Binding this target means covering a greasy strip of helix while also answering the charged groups scattered around it. Oily side chains suit the strip but leave charges unpaired, whereas charged side chains can pair with those groups but sit poorly against the oil. The target is a STAS domain-containing protein from Cryptosporangium, and the binder is a minibinder of 69 residues. The complexes described here are computed models, and the verdicts on them are computed estimates of interface quality with no experiment behind them.

Target sequence: MTDHHVDHINAPTPPHGIRLPDGQALDDFVTDDGRLLLTAYTRADADSRRAVLQLLGGIDALTVPWFRERLDTAITMAGRPGTVYVDLHSVTFLSAAGAGLLGSSNRGGTELVVSQPSPLARRVLTLTGLAGALRIDPAEPPL

Starting binder sequence: MTKLEKAKEYFRKILKEYAEKLGYENIEELIEKLSKENSDVIEELAENYSLEEAKEKIEDFVFLLFFYR

On the target, helical residues Leu120, Val124 and Leu127 supply much of the oily surface, with Ala96 and Thr128 nearby. Arg123 brings positive charge to the same region. Loops add Thr92, the aromatic ring of Phe93, and two more charges, Arg35 and Asp60.

The starting binder meets this surface with its second and third helices and the loops that follow them. From helix 2, Asn38 hydrogen-bonds to target Arg123, Asp40 forms a salt bridge with it, Val41 and Leu45 cover target Leu120, and Asn48 lies against target Thr92. Tyr49, in the loop after helix 2, touches target Thr92 and Phe93. From helix 3, Glu53 pairs with target Arg35 and Lys57 with target Asp60, while Phe61, Leu64 and Leu65 cover the oily helix. This design is the first reference.

The first mutant has phenylalanine in place of Leu64, on helix 3 of the binder. It is predicted to be severely damaging, and the reference stands. Leu64 rests against target Val124; with phenylalanine, the model finds no placement it can trust, so there are no new contacts to compare. The larger aromatic ring may be too bulky for this spot.

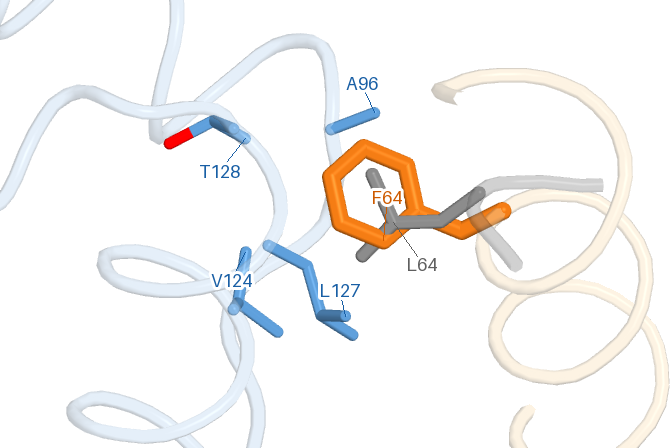
Phenylalanine in place of Leu64 (new side chain orange, old one gray), with target residues Ala96, Val124, Leu127 and Thr128 in blue. These views use one predicted model apiece and draw its polar contacts as dashes; only those that persist from model to model count as bonds in the text.

The next mutant carries arginine in place of Leu65, the neighboring helix 3 residue. A large predicted loss follows, and the reference is kept. Leu65 packs against target Leu127, oil against oil. The mutant's pose is too uncertain to read, but a positive charge is probably a poor partner for leucine.

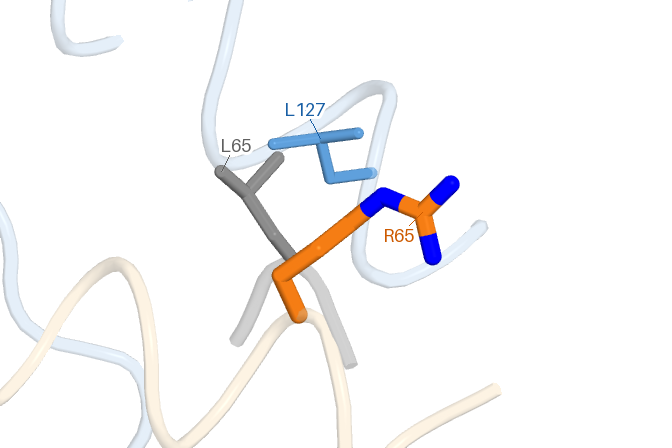
Arginine in place of Leu65, laid onto the earlier design's pose, with target residue Leu127.

Two replacements on helix 3 come together in the next mutant: aspartate in place of Glu53 and tryptophan in place of Leu64. The pair is predicted to diminish binding greatly, so neither goes forward. In the reference, Glu53 pairs with target Arg35 and Leu64 covers target Val124; neither contact can be confirmed in the mutant. Aspartate keeps the negative charge on a shorter side chain, while tryptophan adds much bulk, but this test cannot divide the blame.

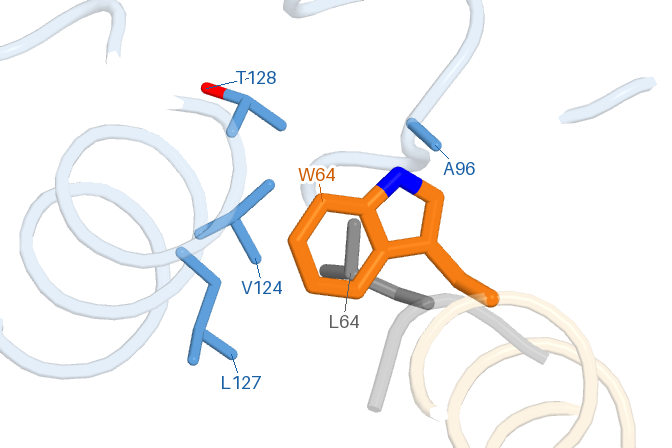
Tryptophan in place of Leu64, with target residues Ala96, Val124, Leu127 and Thr128.

Another double mutant places tyrosine in place of Glu44, on helix 2, and tyrosine in place of Lys57, on helix 3. It is predicted to be far worse than the reference, which remains unchanged. Glu44 hydrogen-bonds to the backbone of target Leu120, and Lys57 pairs with target Asp60 while lying against Phe93. The model cannot place the mutant reliably. Losing the lysine charge may matter, but the effects of the two replacements are not separated.

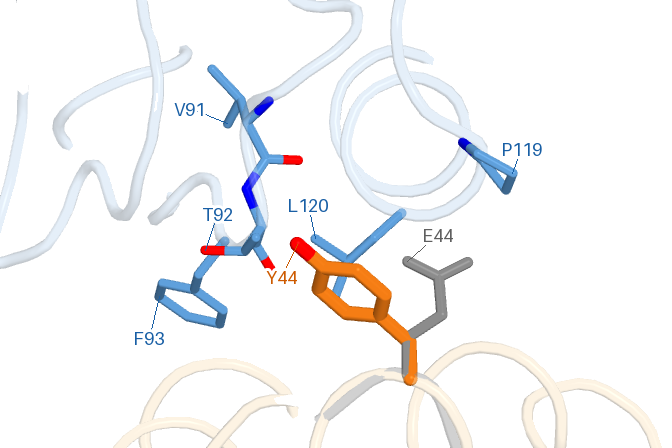
Tyrosine in place of Glu44, laid onto the earlier design's pose, with target residues Val91, Thr92, Phe93, Pro119 and Leu120.

Phenylalanine in place of Glu44 then tests that helix 2 position alone. The replacement is predicted to impair binding severely, and the reference holds. Glu44's side chain makes a hydrogen bond to the backbone of target Leu120, which phenylalanine's side chain cannot make. That lost polarity, together with the ring's bulk, is a likely reason, though no dependable pose is available to show it.

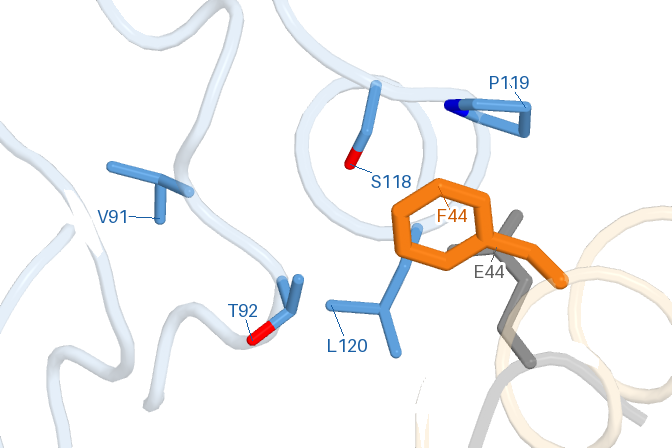
Phenylalanine in place of Glu44, with target residues Val91, Thr92, Ser118, Pro119 and Leu120.

Back on helix 3, the next mutant has tyrosine in place of Leu64. Its predicted loss is large, and leucine stays in the reference. The packing on target Val124 is no longer supported by a credible pose. Like phenylalanine, tyrosine brings a ring much larger than leucine's side chain, and size is again the simplest inference.

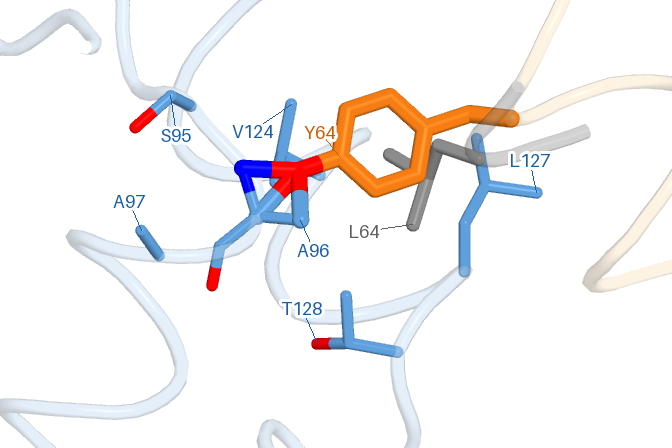
Tyrosine in place of Leu64, with target residues Ser95, Ala96, Ala97, Val124, Leu127 and Thr128.

Isoleucine in place of Lys57 changes the helix 3 residue that faces both a charge and a ring. This mutant is predicted to be strongly damaging, so the reference keeps its lysine. Lys57 forms a salt bridge with target Asp60 and also packs on target Phe93. Isoleucine could still offer oil to the ring but has no charge for the aspartate, which probably explains the loss.

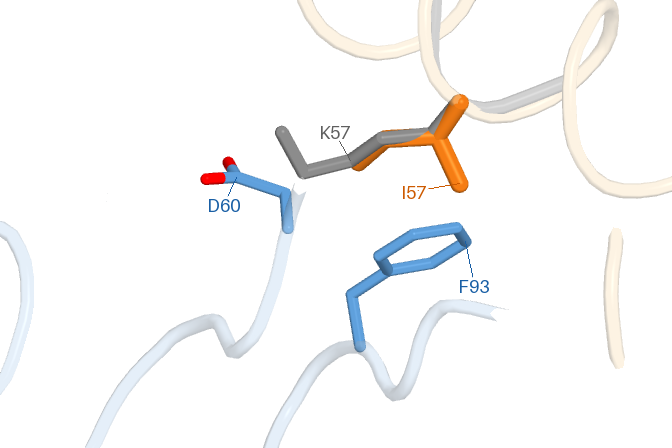
Isoleucine in place of Lys57, laid onto the earlier design's pose, with target residues Asp60 and Phe93.

On helix 2, glycine in place of Val41 strips a side chain back to hydrogen. The prediction is a heavy loss, and the reference is unaltered. Val41 covers target Leu120 and part of Arg123. Glycine has no side chain with which to do so, and the missing oily surface is a reasonable explanation for a complex the model can no longer place with confidence.

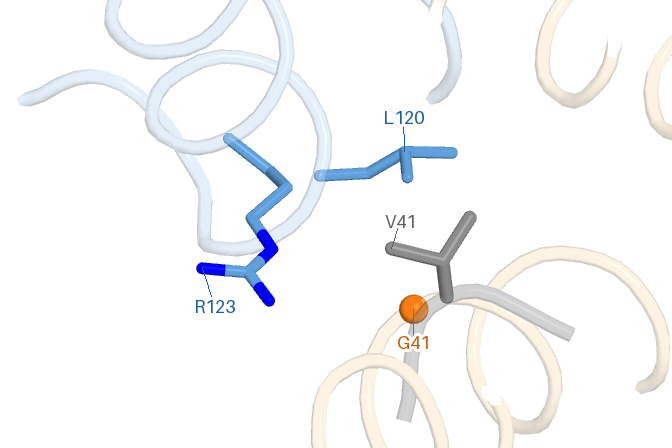
Glycine in place of Val41, with target residues Leu120 and Arg123.

The next mutant has valine in place of Lys57 on helix 3. It is predicted to diminish binding by a large margin, and lysine is retained. As with isoleucine, an uncharged, oily side chain replaces the one that pairs with target Asp60. The mutant's own contacts remain unresolved, but the absent positive charge again fits the result.

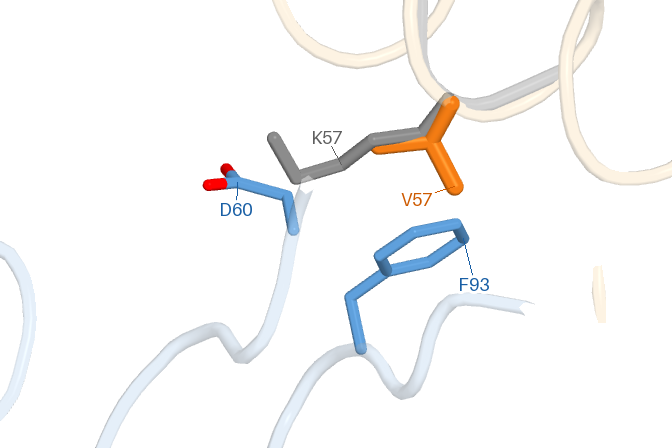
Valine in place of Lys57, laid onto the earlier design's pose, with target residues Asp60 and Phe93.

Glycine in place of Glu37 alters helix 2 close to target Arg123. The mutant is predicted to be worse, by a clear but not extreme margin, and the reference stays. Here the contacts give no explanation: the backbone of residue 37 hydrogen-bonds to target Arg123 both before and after. Glycine does tend to loosen helices, which may contribute.

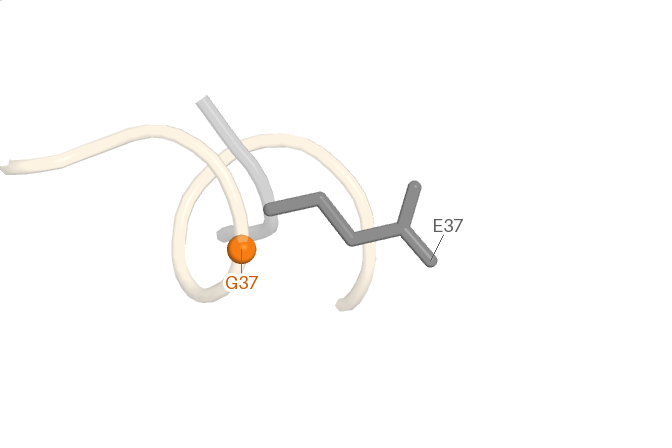
Glycine in place of Glu37, with no target residue close enough to be drawn.

Glycine also appears in place of Leu64 on helix 3. This replacement is predicted to impair binding, though less drastically than the aromatic ones at the same position, and it is not carried forward. Leucine's packing on target Val124 gives way to a marginal contact with target Ala96. Too little side chain, it seems, leaves the oily surface uncovered.

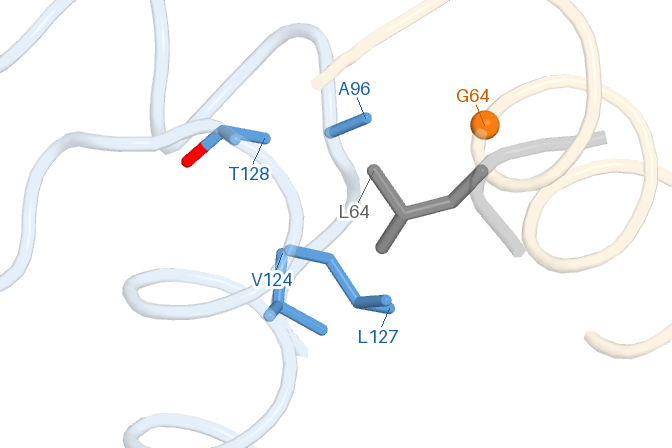
Glycine in place of Leu64, with target residues Ala96, Val124, Leu127 and Thr128.

Glutamine in place of Glu44 returns to helix 2. The mutant is predicted to improve binding, and it becomes the new reference. The hydrogen bond from Glu44 to the backbone of target Leu120 is replaced by packing on Leu120 itself. Glutamine nearly matches glutamate in size and stays polar but sheds the negative charge, which may suit an oily neighbor better.

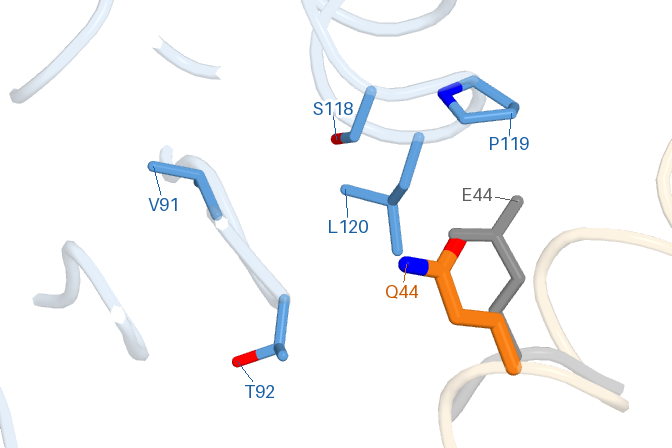
Glutamine in place of Glu44, with target residues Val91, Thr92, Ser118, Pro119 and Leu120.

Built on that reference, the next mutant has aspartate in place of Asn38, on helix 2, and asparagine in place of Arg69, at the end of the chain. Together they are predicted to be advantageous, and both enter the reference. Residue 38 exchanges a hydrogen bond to target Arg123 for a salt bridge, while residue 69 exchanges a backbone-to-backbone hydrogen bond with target Leu127 for packing on it. Opposite charges at residue 38 offer a plausible benefit, but the two effects are not isolated.

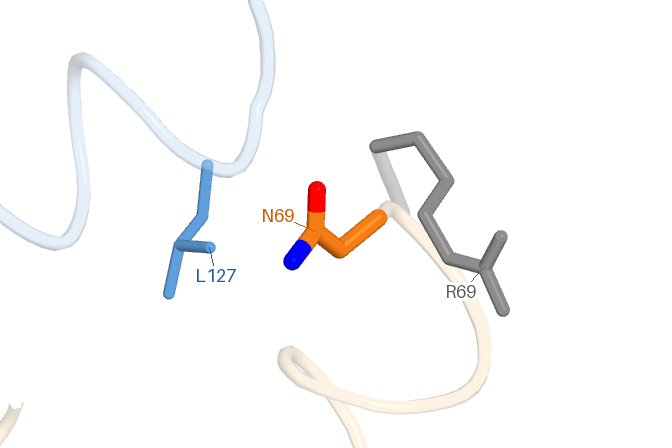
Asparagine in place of Arg69, with target residue Leu127.

Glutamine in place of Lys57 puts a polar but neutral side chain on helix 3. A large predicted loss results, and the reference keeps lysine. The salt bridge with target Asp60 and the packing on target Phe93 both disappear from any trustworthy model. Since glutamine is polar, polarity alone seems not to be enough; the positive charge is probably what counts.

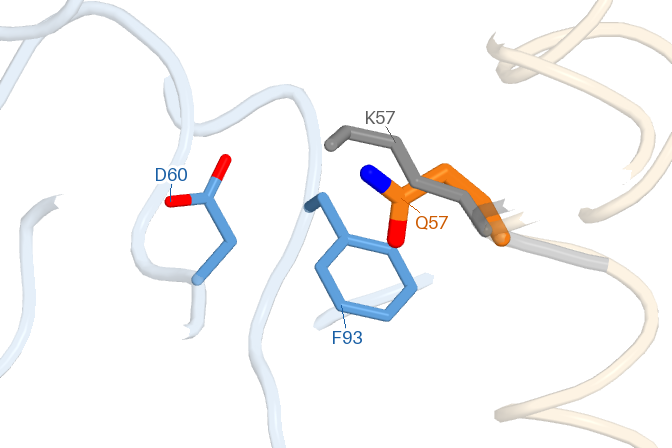
Glutamine in place of Lys57, with target residues Asp60 and Phe93.

Isoleucine in place of Leu64 makes a much smaller change on helix 3, between two oily side chains of equal size. It is predicted to boost binding, and the mutant becomes the reference. Leucine here packs on target Ala96 and Val124; isoleucine keeps both and adds Leu127, while the binder's Phe61 gains contact with Val124. The different branching may simply fit the oily surface better.

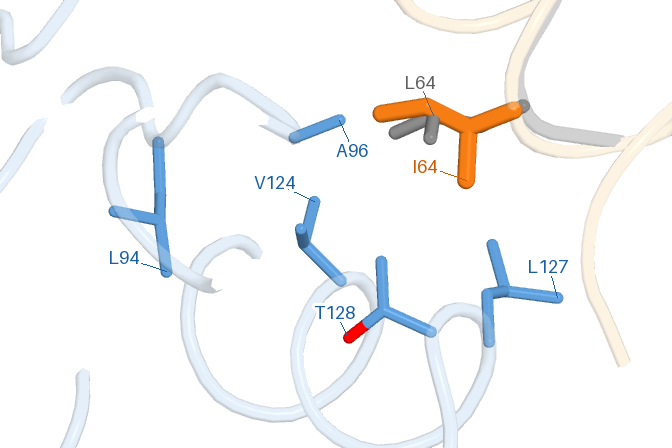
Isoleucine in place of Leu64, with target residues Leu94, Ala96, Val124, Leu127 and Thr128.

Methionine in place of Ile14 moves the test to helix 1. It is predicted to be tolerated, with no real change, and the reference is left as it was. Neither side chain has a steady contact with the target. Exchanging one oily residue for another away from the interface would be expected to matter little.

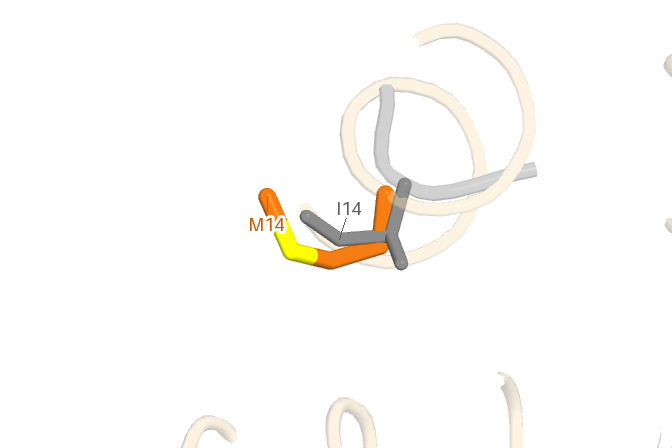
Methionine in place of Ile14, with no target residue close enough to be drawn.

The next mutant pairs valine in place of Ile27, on helix 2, with serine in place of Tyr68, in the final loop. Binding is predicted to be about the same, so the reference does not change. Residue 27 has no steady target contact in either form. Tyr68 packs on target Ala96 and Thr128, and the smaller serine keeps only Thr128. That lost contact appears to cost little here, although the paired replacement could mask a small effect.

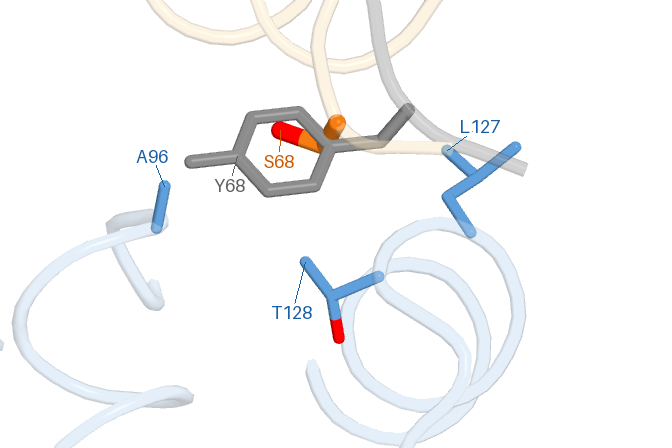
Serine in place of Tyr68, with target residues Ala96, Leu127 and Thr128.

Two adjacent helix 2 replacements follow, alanine in place of Glu37 and proline in place of Asp38. The double mutant is predicted to be severely damaging, and the reference is retained. In it, Glu37 has only a slight contact with target Arg123, whereas Asp38 holds a salt bridge with that arginine. Proline removes the charge and tends to disrupt helices, so it is a likely contributor, but alanine's share is unknown.

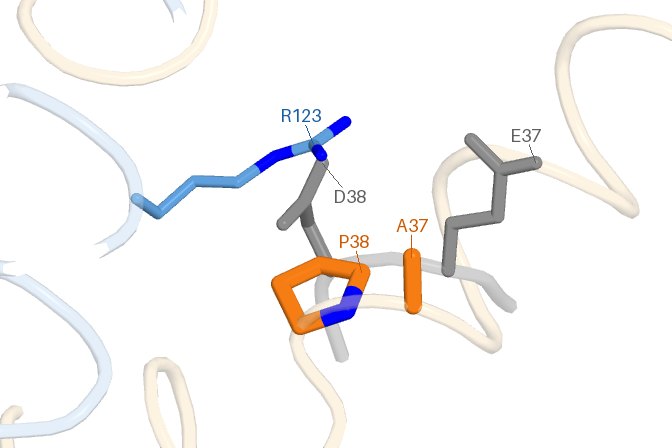
Proline in place of Asp38 and alanine in place of Glu37, with target residue Arg123.

The best design overall is therefore the reference that carries Asp38, Gln44, Ile64 and Asn69. Its predicted gain over the starting binder is large, and its modelled interface is confident.

Final binder sequence: MTKLEKAKEYFRKILKEYAEKLGYENIEELIEKLSKEDSDVIEQLAENYSLEEAKEKIEDFVFILFFYN

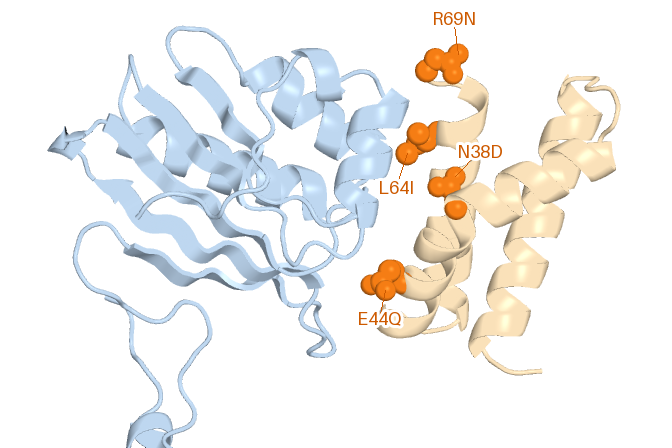
The whole final complex, with the target in pale blue, the binder in pale orange, and side chains that differ from the start shown as orange spheres.

What this target wants, according to the predictions, is an oily core held between well-placed charges. For the core, binder residues 41, 45, 61, 64 and 65 present oily side chains to target Leu120, Val124 and Leu127. Position 64 favors a mid-sized, branched side chain, isoleucine over leucine; glycine is too small, and the aromatic replacements fare badly, though tryptophan was tried only alongside another change. Position 65 should stay oily rather than take arginine, and position 41 should not be cut back to glycine.

Among the charges, Lys57 is the most consistent demand. Isoleucine, valine and glutamine each bring a large predicted loss there, so a positive charge facing target Asp60 is favored. A negative charge at position 38 suits target Arg123, although aspartate's benefit was seen only together with asparagine at 69. Glu53 pairs with target Arg35 and is sensibly kept, but its importance was never tested alone.

At position 44, beside target Leu120, the predictions favor glutamine over glutamate and disfavor phenylalanine. Asn48 and Tyr49 cover target Thr92 and Phe93 throughout and were not varied. Glycine at position 37 is best avoided, as is proline in this part of helix 2, with the caution that proline was tested only beside a second replacement. Positions 14, 27 and 68 appear more forgiving, so they offer room for change at little predicted cost.